Client: The target is a DUF5615 domain-containing protein from Sulfolobaceae.

Target sequence: MIPIIFDLSLKGFYKWCKKRLEYLGFEPMVTPYRYDYQIMIYAELINGIVVTTDKDFLKFKRAVVLKNDKYEKMYVRMLKEIHRILEA

Starting nanobody: QVQLQESGGGLVQAGGSLRLSCAASGHTSSVNVMGWFRQAPGKEREFVGAINLRDGSTSYADSVKDRFTISRDNAKNTVYLEMNNLKPEDTAVYYCAAYNLPFWGPGEEILYDYWGQGTQVTVSS

A model of the two together, with the target as the first chain:
């Protein structure tokens, strides 16, 4: 199961999509770390994908950067980005 | 850039059978899931069933299990919905729908990128 690591600002979205992601075979979690480098180091250690709204993460290969929107739209976009990352 | 065209709708008596077809055209090689939704007057659209085009597995709503069957003809890019033992409660507009994502979430309407225009099924008592 691939870990999907949500930053702290996305706790609400995480709760909304947790069971949906588990149904698709992912392992959703919220990171305890606040700093970009800590989050990405942790993600690398567990072969996870980071989900955040922080554009500073655009420089990382295994990060999904979302715009705040309705949860349904964010979810579909997140899945498309996860698929793109896994194909690489 | 995928177009879906339903056919086979109509009027049928309760207890009868009907087969709906959904022909896909355009960039069909990118489609991973095809399915059926329905909307009765005054109700929200609901999932009926879907087929995973990669492995042939199917999923159905509880209300239609054992009465409805989904199959496909890969040579014609067509998916079928065989409806048996029809009831007045099955009266609805039936929509064919499809999505590209390779994840199996067939009941999640928000995943579906492409929709047909719908075909009316009316079951008289």
């Amino acid at each position: 199961m691939i870990p999907i690591i949500f930053d702290l600002s996305l706790k609400g979205f995480y709760k909304w999509c947790k069971k949906r992601l588990e149904y698709l075979g992912f392992e959703p979690m919220v990171t305890p770390y606040r700093y970009d480098y800590q989050i990405m180091i942790y993600a690398e250690l567990i072969n996870g994908i980071v989900v955040t709204t922080d554009k500073d993460f655009l420089k990382f290969k295994r990060a999904v950067v979302l715009k705040n929107d309705k949860y349904e739209k964010m979810y579909v976009r997140m899945l498309k980005e996860i698929h793109r990352i896994l194909e690489a | 850039q995928v177009q879906l065209q339903e056919s086979g709708g109509g009027l049928v008596q309760a207890g009868g059978s009907l087969r709906l077809s959904c022909a896909a055209s355009g960039h069909t090689s990118s489609v991973n899931v095809m399915g059926w939704f329905r909307q009765a007057p005054g109700k929200e659209r609901e999932f009926v069933g879907a087929i995973n085009l990669r492995d042939g597995s199917t999923s159905y709503a509880d209300s239609v299990k054992d009465r409805f069957t989904i199959s496909r003809d890969n040579a014609k890019n067509t998916v079928y919905l065989e409806m048996n033992n029809l009831k007045p409660e099955d009266t609805a507009v039936y929509y064919c729908a499809a999505y590209n994502l390779p994840f199996w979430g067939p009941g999640e309407e928000i995943l579906y990128d492409y929709w047909g225009q719908g075909t009316q099924v009316t079951v008289s008592s």

Every structure and outcome here is a computed prediction, with nothing measured in a lab.

What happens in the first round, with L101N and D113E in the binder's CDR3 loop?

Consultant: Computed binding goes down, so the starting design remains our reference, the best so far. Its Leu101 rests against the target's Leu79 and Lys80, and its Asp113 forms a salt bridge with that lysine. The variant has no reliable placement. Either lost hydrophobic packing or the longer acid could be responsible.

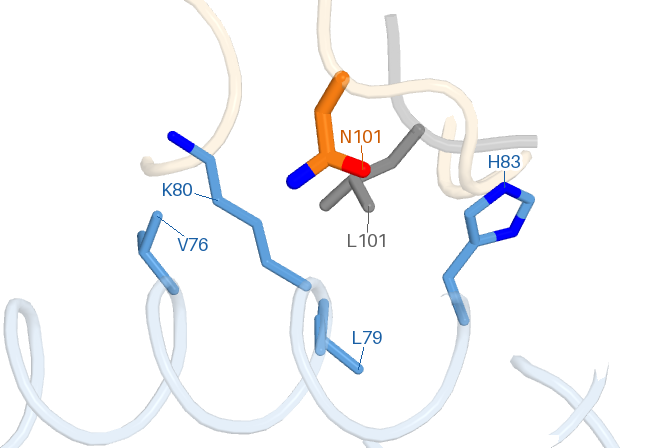
L101N beside target Val76, Leu79, Lys80 and His83, with the old side chain gray, the new one orange and target residues blue. Dashes in these pictures mark polar contacts in a single prediction; some don't hold up in repeat predictions, and the text doesn't count them.

Client: What about N100T?

Consultant: It is predicted to be tolerated, without a gain, and is not kept. Neither asparagine nor threonine makes a lasting target contact here.

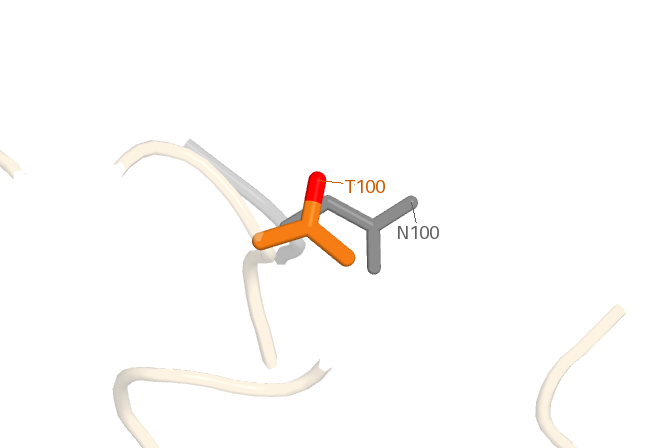
N100T, with no target residue near enough to draw.

Client: And W104F with I110S?

Consultant: The pair is expected to reduce affinity. In the reference, Trp104 only grazes target Tyr23 and Leu24, while Ile110 sits against target Tyr75 and Val76. The variant's pose is uncertain. Small, polar serine may suit that patch poorly, but the swaps aren't separated.

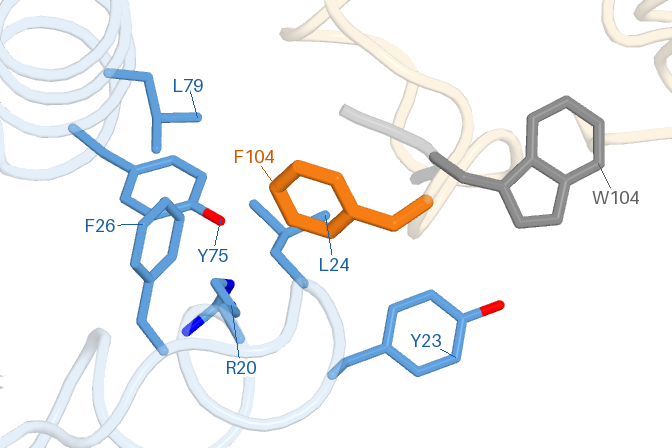
W104F laid onto the earlier pose, near target Tyr23, Leu24 and Phe26.

Client: How does I110V fare?

Consultant: Computed binding holds steady, and the reference stays. Valine keeps the contacts with target Tyr75 and Val76 and also meets Glu72, so a slightly smaller branched hydrophobic residue seems sufficient.

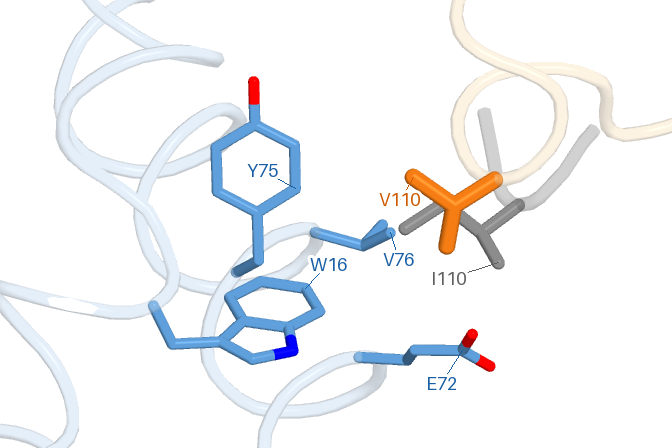
I110V with target Trp16, Glu72, Tyr75 and Val76.

Client: What do F103V and P106R do together?

Consultant: They are predicted to be damaging. The binder's Phe103 nestles among target Leu24, Phe26, Leu79 and His83, and its Pro106 brushes target Tyr23. Afterward, no dependable pose emerges. Valine might underfill that largely hydrophobic site, though the arginine could equally be responsible.

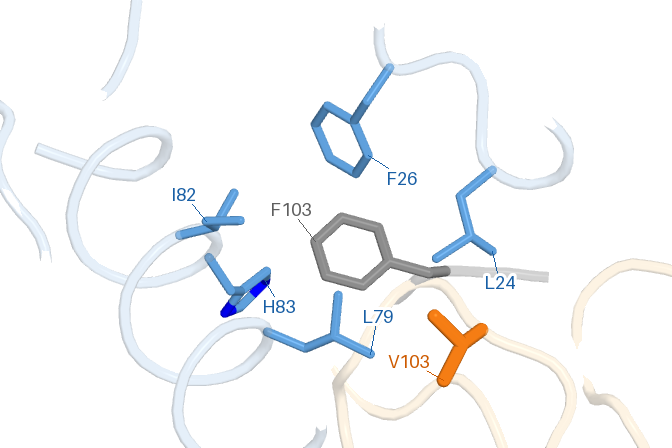
F103V among target Leu24, Phe26, Leu79, Ile82 and His83.

Client: What about V31I, in CDR1, with N100T?

Consultant: Predicted affinity is about the same, and neither swap is kept. Both positions lack a steady target contact before and after.

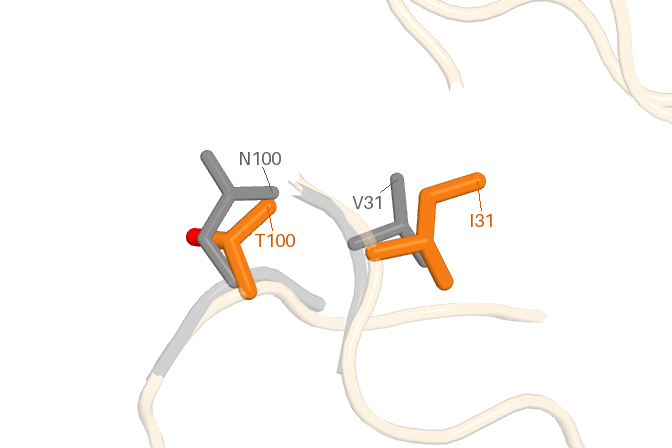
V31I and N100T, with no target residue within drawing range.

Client: Back in CDR3, what does E108F do?

Consultant: Computed binding goes down. The binder's Glu108 forms a salt bridge with target Arg20, which phenylalanine cannot do, and the variant cannot be placed with confidence.

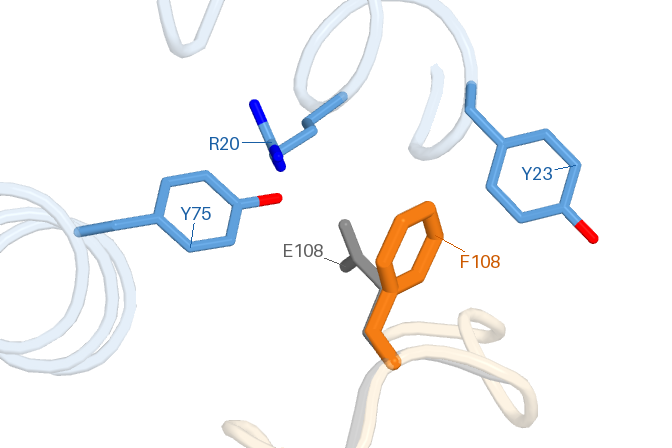
E108F laid onto the earlier pose, with target Arg20, Tyr23 and Tyr75.

Client: And L101Y?

Consultant: This swap is expected to reduce affinity. Leucine's fit against target Leu79 and Lys80 gives way to an uncertain pose. Since the variant carrying asparagine also lost ground, the site may prefer a medium-sized aliphatic side chain.

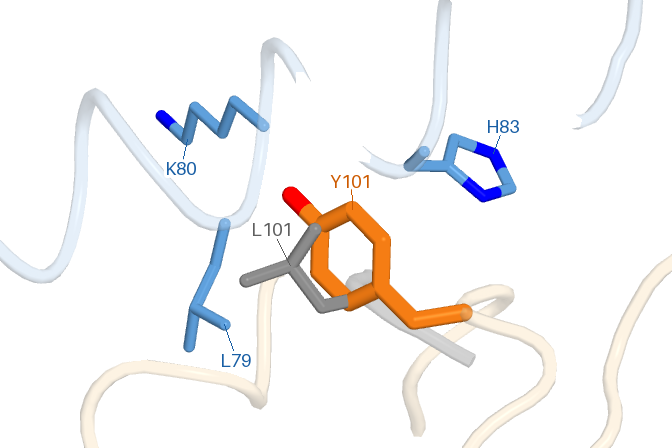
L101Y beside target Leu79, Lys80 and His83.

Client: How about I110K?

Consultant: It is predicted to be damaging. Isoleucine lies against target Tyr75 and Val76, whereas the lysine variant finds no convincing placement. A need for hydrophobic packing would fit this, the tolerated valine and the loss in the serine round.

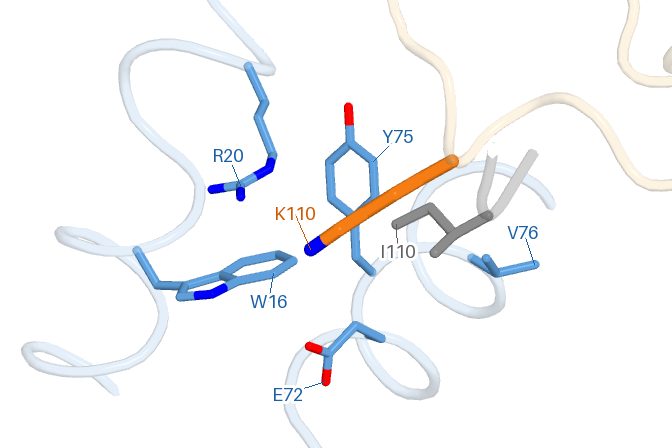
I110K near target Arg20, Glu72, Tyr75 and Val76.

Client: What comes of E108Y?

Consultant: Computed binding drops. The charge that paired with target Arg20 is gone, and the pose is unreliable. Tyrosine's hydroxyl does not appear to make a bulky ring acceptable here.

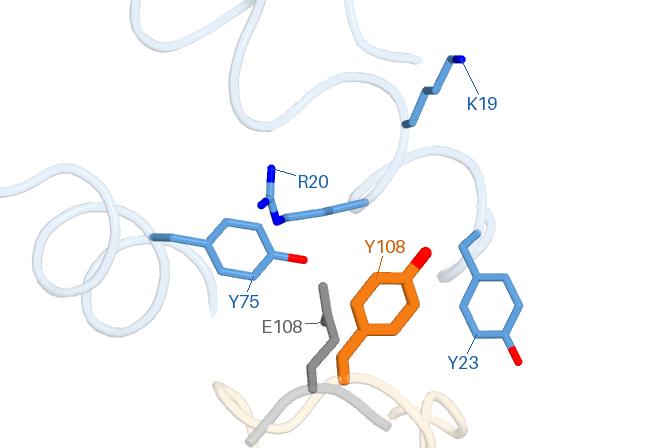
E108Y with target Lys19, Arg20, Tyr23 and Tyr75.

Client: And P106R alone?

Consultant: That is expected to reduce affinity. Proline only skims target Tyr23, so contacts hardly explain why the variant lacks a clear pose. Its rigid ring may help shape the loop. This also means the earlier paired loss cannot be pinned on F103V.

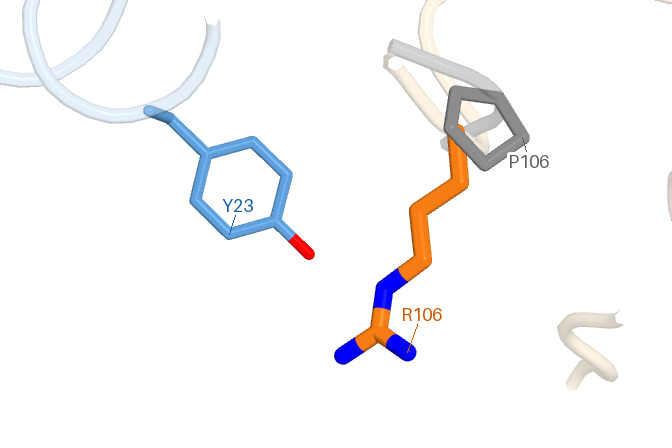
P106R beside target Tyr23.

Client: What about G105L with D113L?

Consultant: Together they are predicted to be damaging. The binder's Gly105 lightly touches target Tyr23 and Leu24, and its Asp113 pairs with target Lys80. With two leucines, no trustworthy arrangement appears. Crowding at 105 and the lost charge at 113 are both plausible causes.

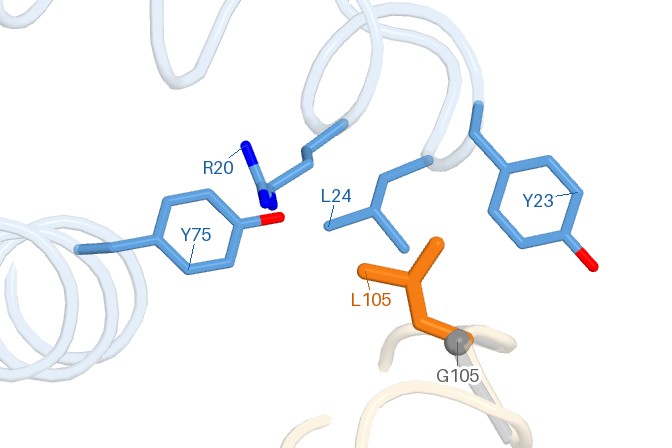
G105L laid onto the earlier pose, near target Arg20, Tyr23, Leu24 and Tyr75.

Client: What does E108Q do?

Consultant: Computed binding goes up sharply, and this becomes the reference. In place of the salt bridge to target Arg20, Gln108 hydrogen-bonds to that residue's backbone, and it both hydrogen-bonds to and leans on target Tyr75. Glutamine is about the size of glutamate, but its amide can donate hydrogen bonds as well as accept them. Both aromatic swaps also removed the charge, so the gain probably reflects the amide's particular fit.

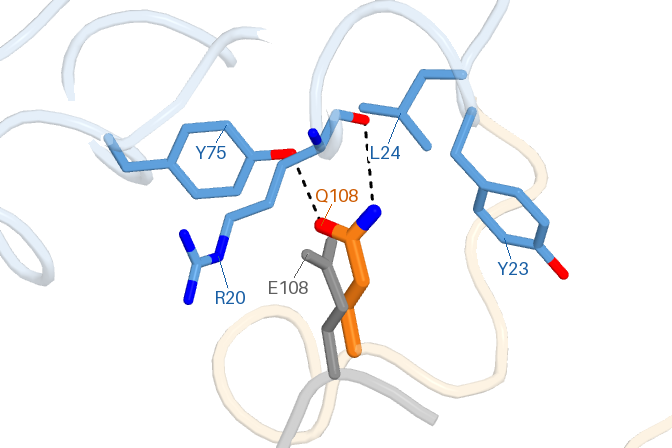
E108Q with target Arg20, Tyr23, Leu24 and Tyr75.

Client: With Gln108 carried forward, how does G105S fare?

Consultant: It is expected to reduce affinity greatly. Glycine makes only glancing contact with target Tyr23 and Leu24, yet serine leaves the pose in doubt. There may be no room for a side chain, or the loop may need backbone angles that glycine adopts most easily.

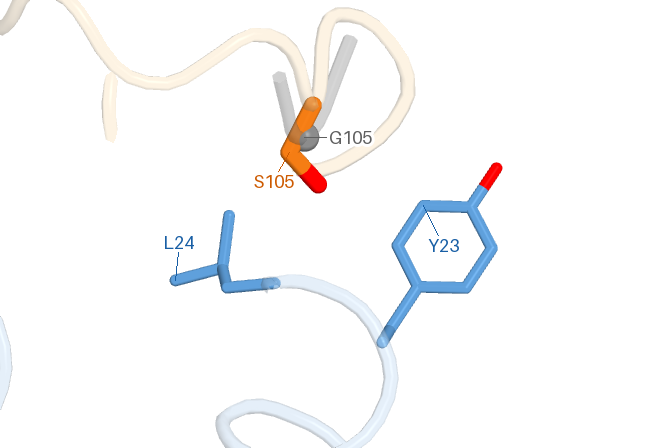
G105S beside target Tyr23 and Leu24.

Client: And F103Y with G105M?

Consultant: Computed binding falls steeply. The reference seats Phe103 against target Leu24, Phe26, Leu79 and His83, with Gly105 just reaching target Tyr23 and Leu24. The variant has no credible placement. Burying a hydroxyl could be costly, but losing the glycine might account for the drop by itself.

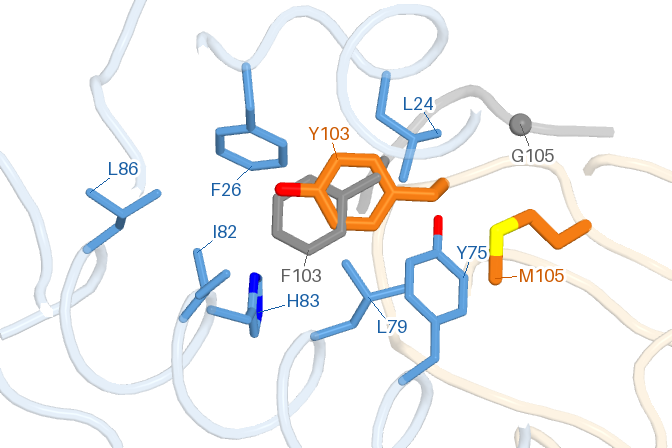
F103Y and G105M near target Leu24, Phe26, Leu79 and His83.

Client: What about P102M with G107M?

Consultant: The pair is predicted to be advantageous, and both swaps join the reference. Pro102 rested on target His83. Met102 keeps that contact, adds a hydrogen bond to it from its own backbone, and reaches target Leu86 and Glu87. Unlike proline, methionine has a backbone NH to donate, as well as a long, flexible side chain.

Elsewhere, the binder's Phe103 gains packing against target Ile82 and Leu86, and its Asp113 regains the salt bridge to target Lys80 seen at the start. Position 107 has no stable target contact either way. That points to Met102, though no variant isolates it.

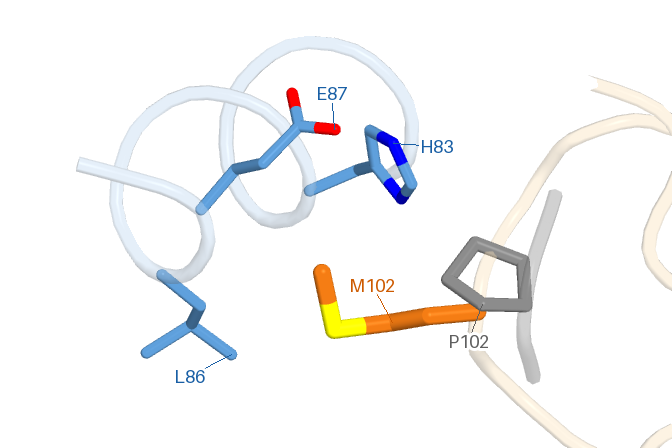
P102M with target His83, Leu86 and Glu87.

Client: How do F103V and G105A fare on that reference?

Consultant: They are predicted to be severely damaging. Beforehand, the binder's Phe103 contacts target Leu24, Phe26, Leu79, Ile82, His83 and Leu86, while its Gly105 grazes target Leu24. Afterward, the pose is unresolved. Valine probably cannot span that patch, but the glycine changes too, so the cause is unclear.

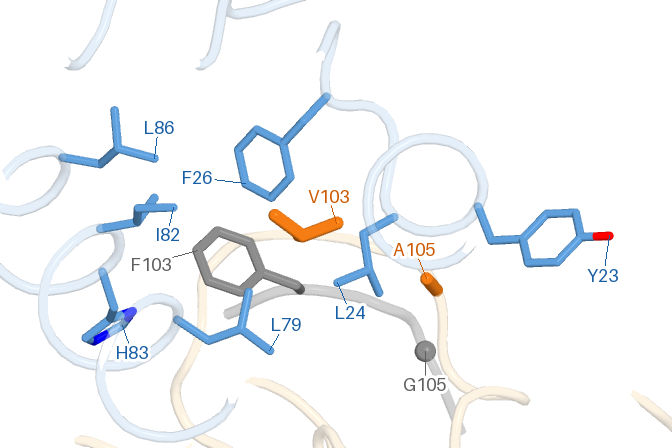
F103V and G105A near target Leu24, Phe26, Leu79, Ile82, His83 and Leu86.

Client: What does N100T do in this round?

Consultant: It is expected to enhance affinity and enters the reference. Asparagine and threonine both just brush target His83, so the contacts don't explain the gain. The same swap was neutral in the starting design, which suggests its effect depends on the loop changes made since.

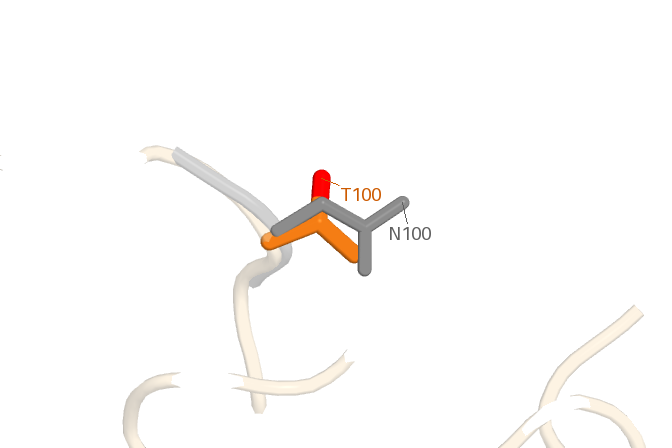
N100T, with no target residue close enough to show.

Client: And V31I on its own?

Consultant: Computed binding is essentially unchanged, so the swap is left out. Neither side chain at this CDR1 position engages the target consistently.

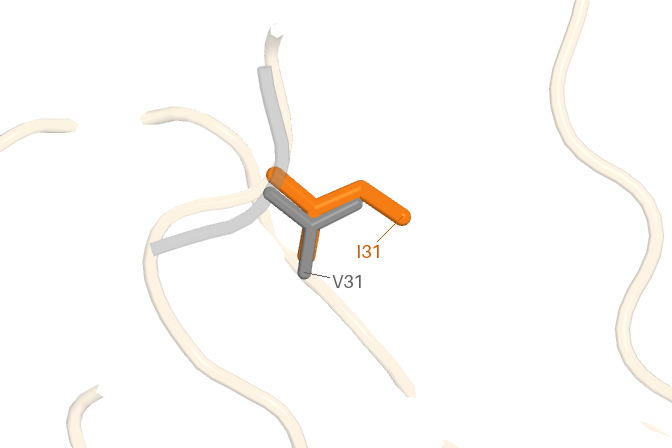
V31I, with no target residue near enough to appear.

Client: Which design is best overall?

Consultant: The one carrying N100T, P102M, G107M and E108Q. Its predicted binding is far better than the start's, and its interface is modelled with confidence.

Final sequence: QVQLQESGGGLVQAGGSLRLSCAASGHTSSVNVMGWFRQAPGKEREFVGAINLRDGSTSYADSVKDRFTISRDNAKNTVYLEMNNLKPEDTAVYYCAAYTLMFWGPMQEILYDYWGQGTQVTVSS

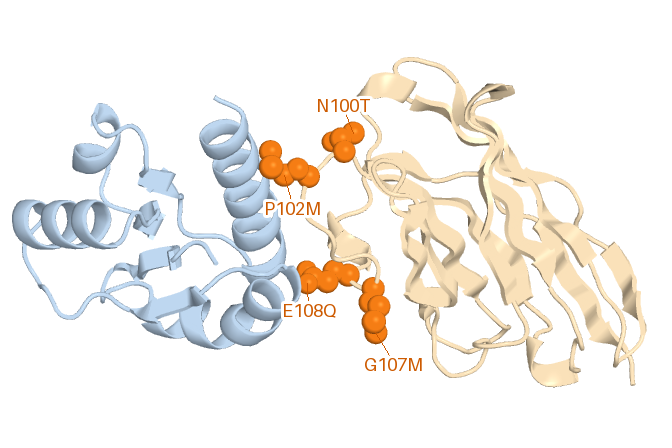
The final complex, with the target pale blue, the binder pale orange and side chains that differ from the start as orange spheres.

Client: So what does this target want from a binder?

Consultant: The predictions favor a CDR3 that lays hydrophobic side chains across the target's helices. Binder Phe103 fills the patch around target Leu24, Phe26, Leu79 and Ile82, although it is never swapped alone. Beside it, Leu101 covers target Leu79, Lys80 and His83, and Met102 extends to target Leu86 and Glu87 while its backbone bonds to His83. At binder position 110, isoleucine or valine suits target Tyr75 and Val76.

For polar contacts, they favor a neutral amide at binder position 108, bonding to target Tyr75 and the Arg20 backbone. Binder Asp113 pairs with target Lys80, though its separate contribution is untested. Binder Gly105 and Pro106 appear worth keeping despite their light contacts, and Thr100 helps once the other swaps are present.

In the binder, the predictions argue against aromatic rings at 108, tyrosine at 101, lysine at 110, arginine at 106 and even a small side chain at 105.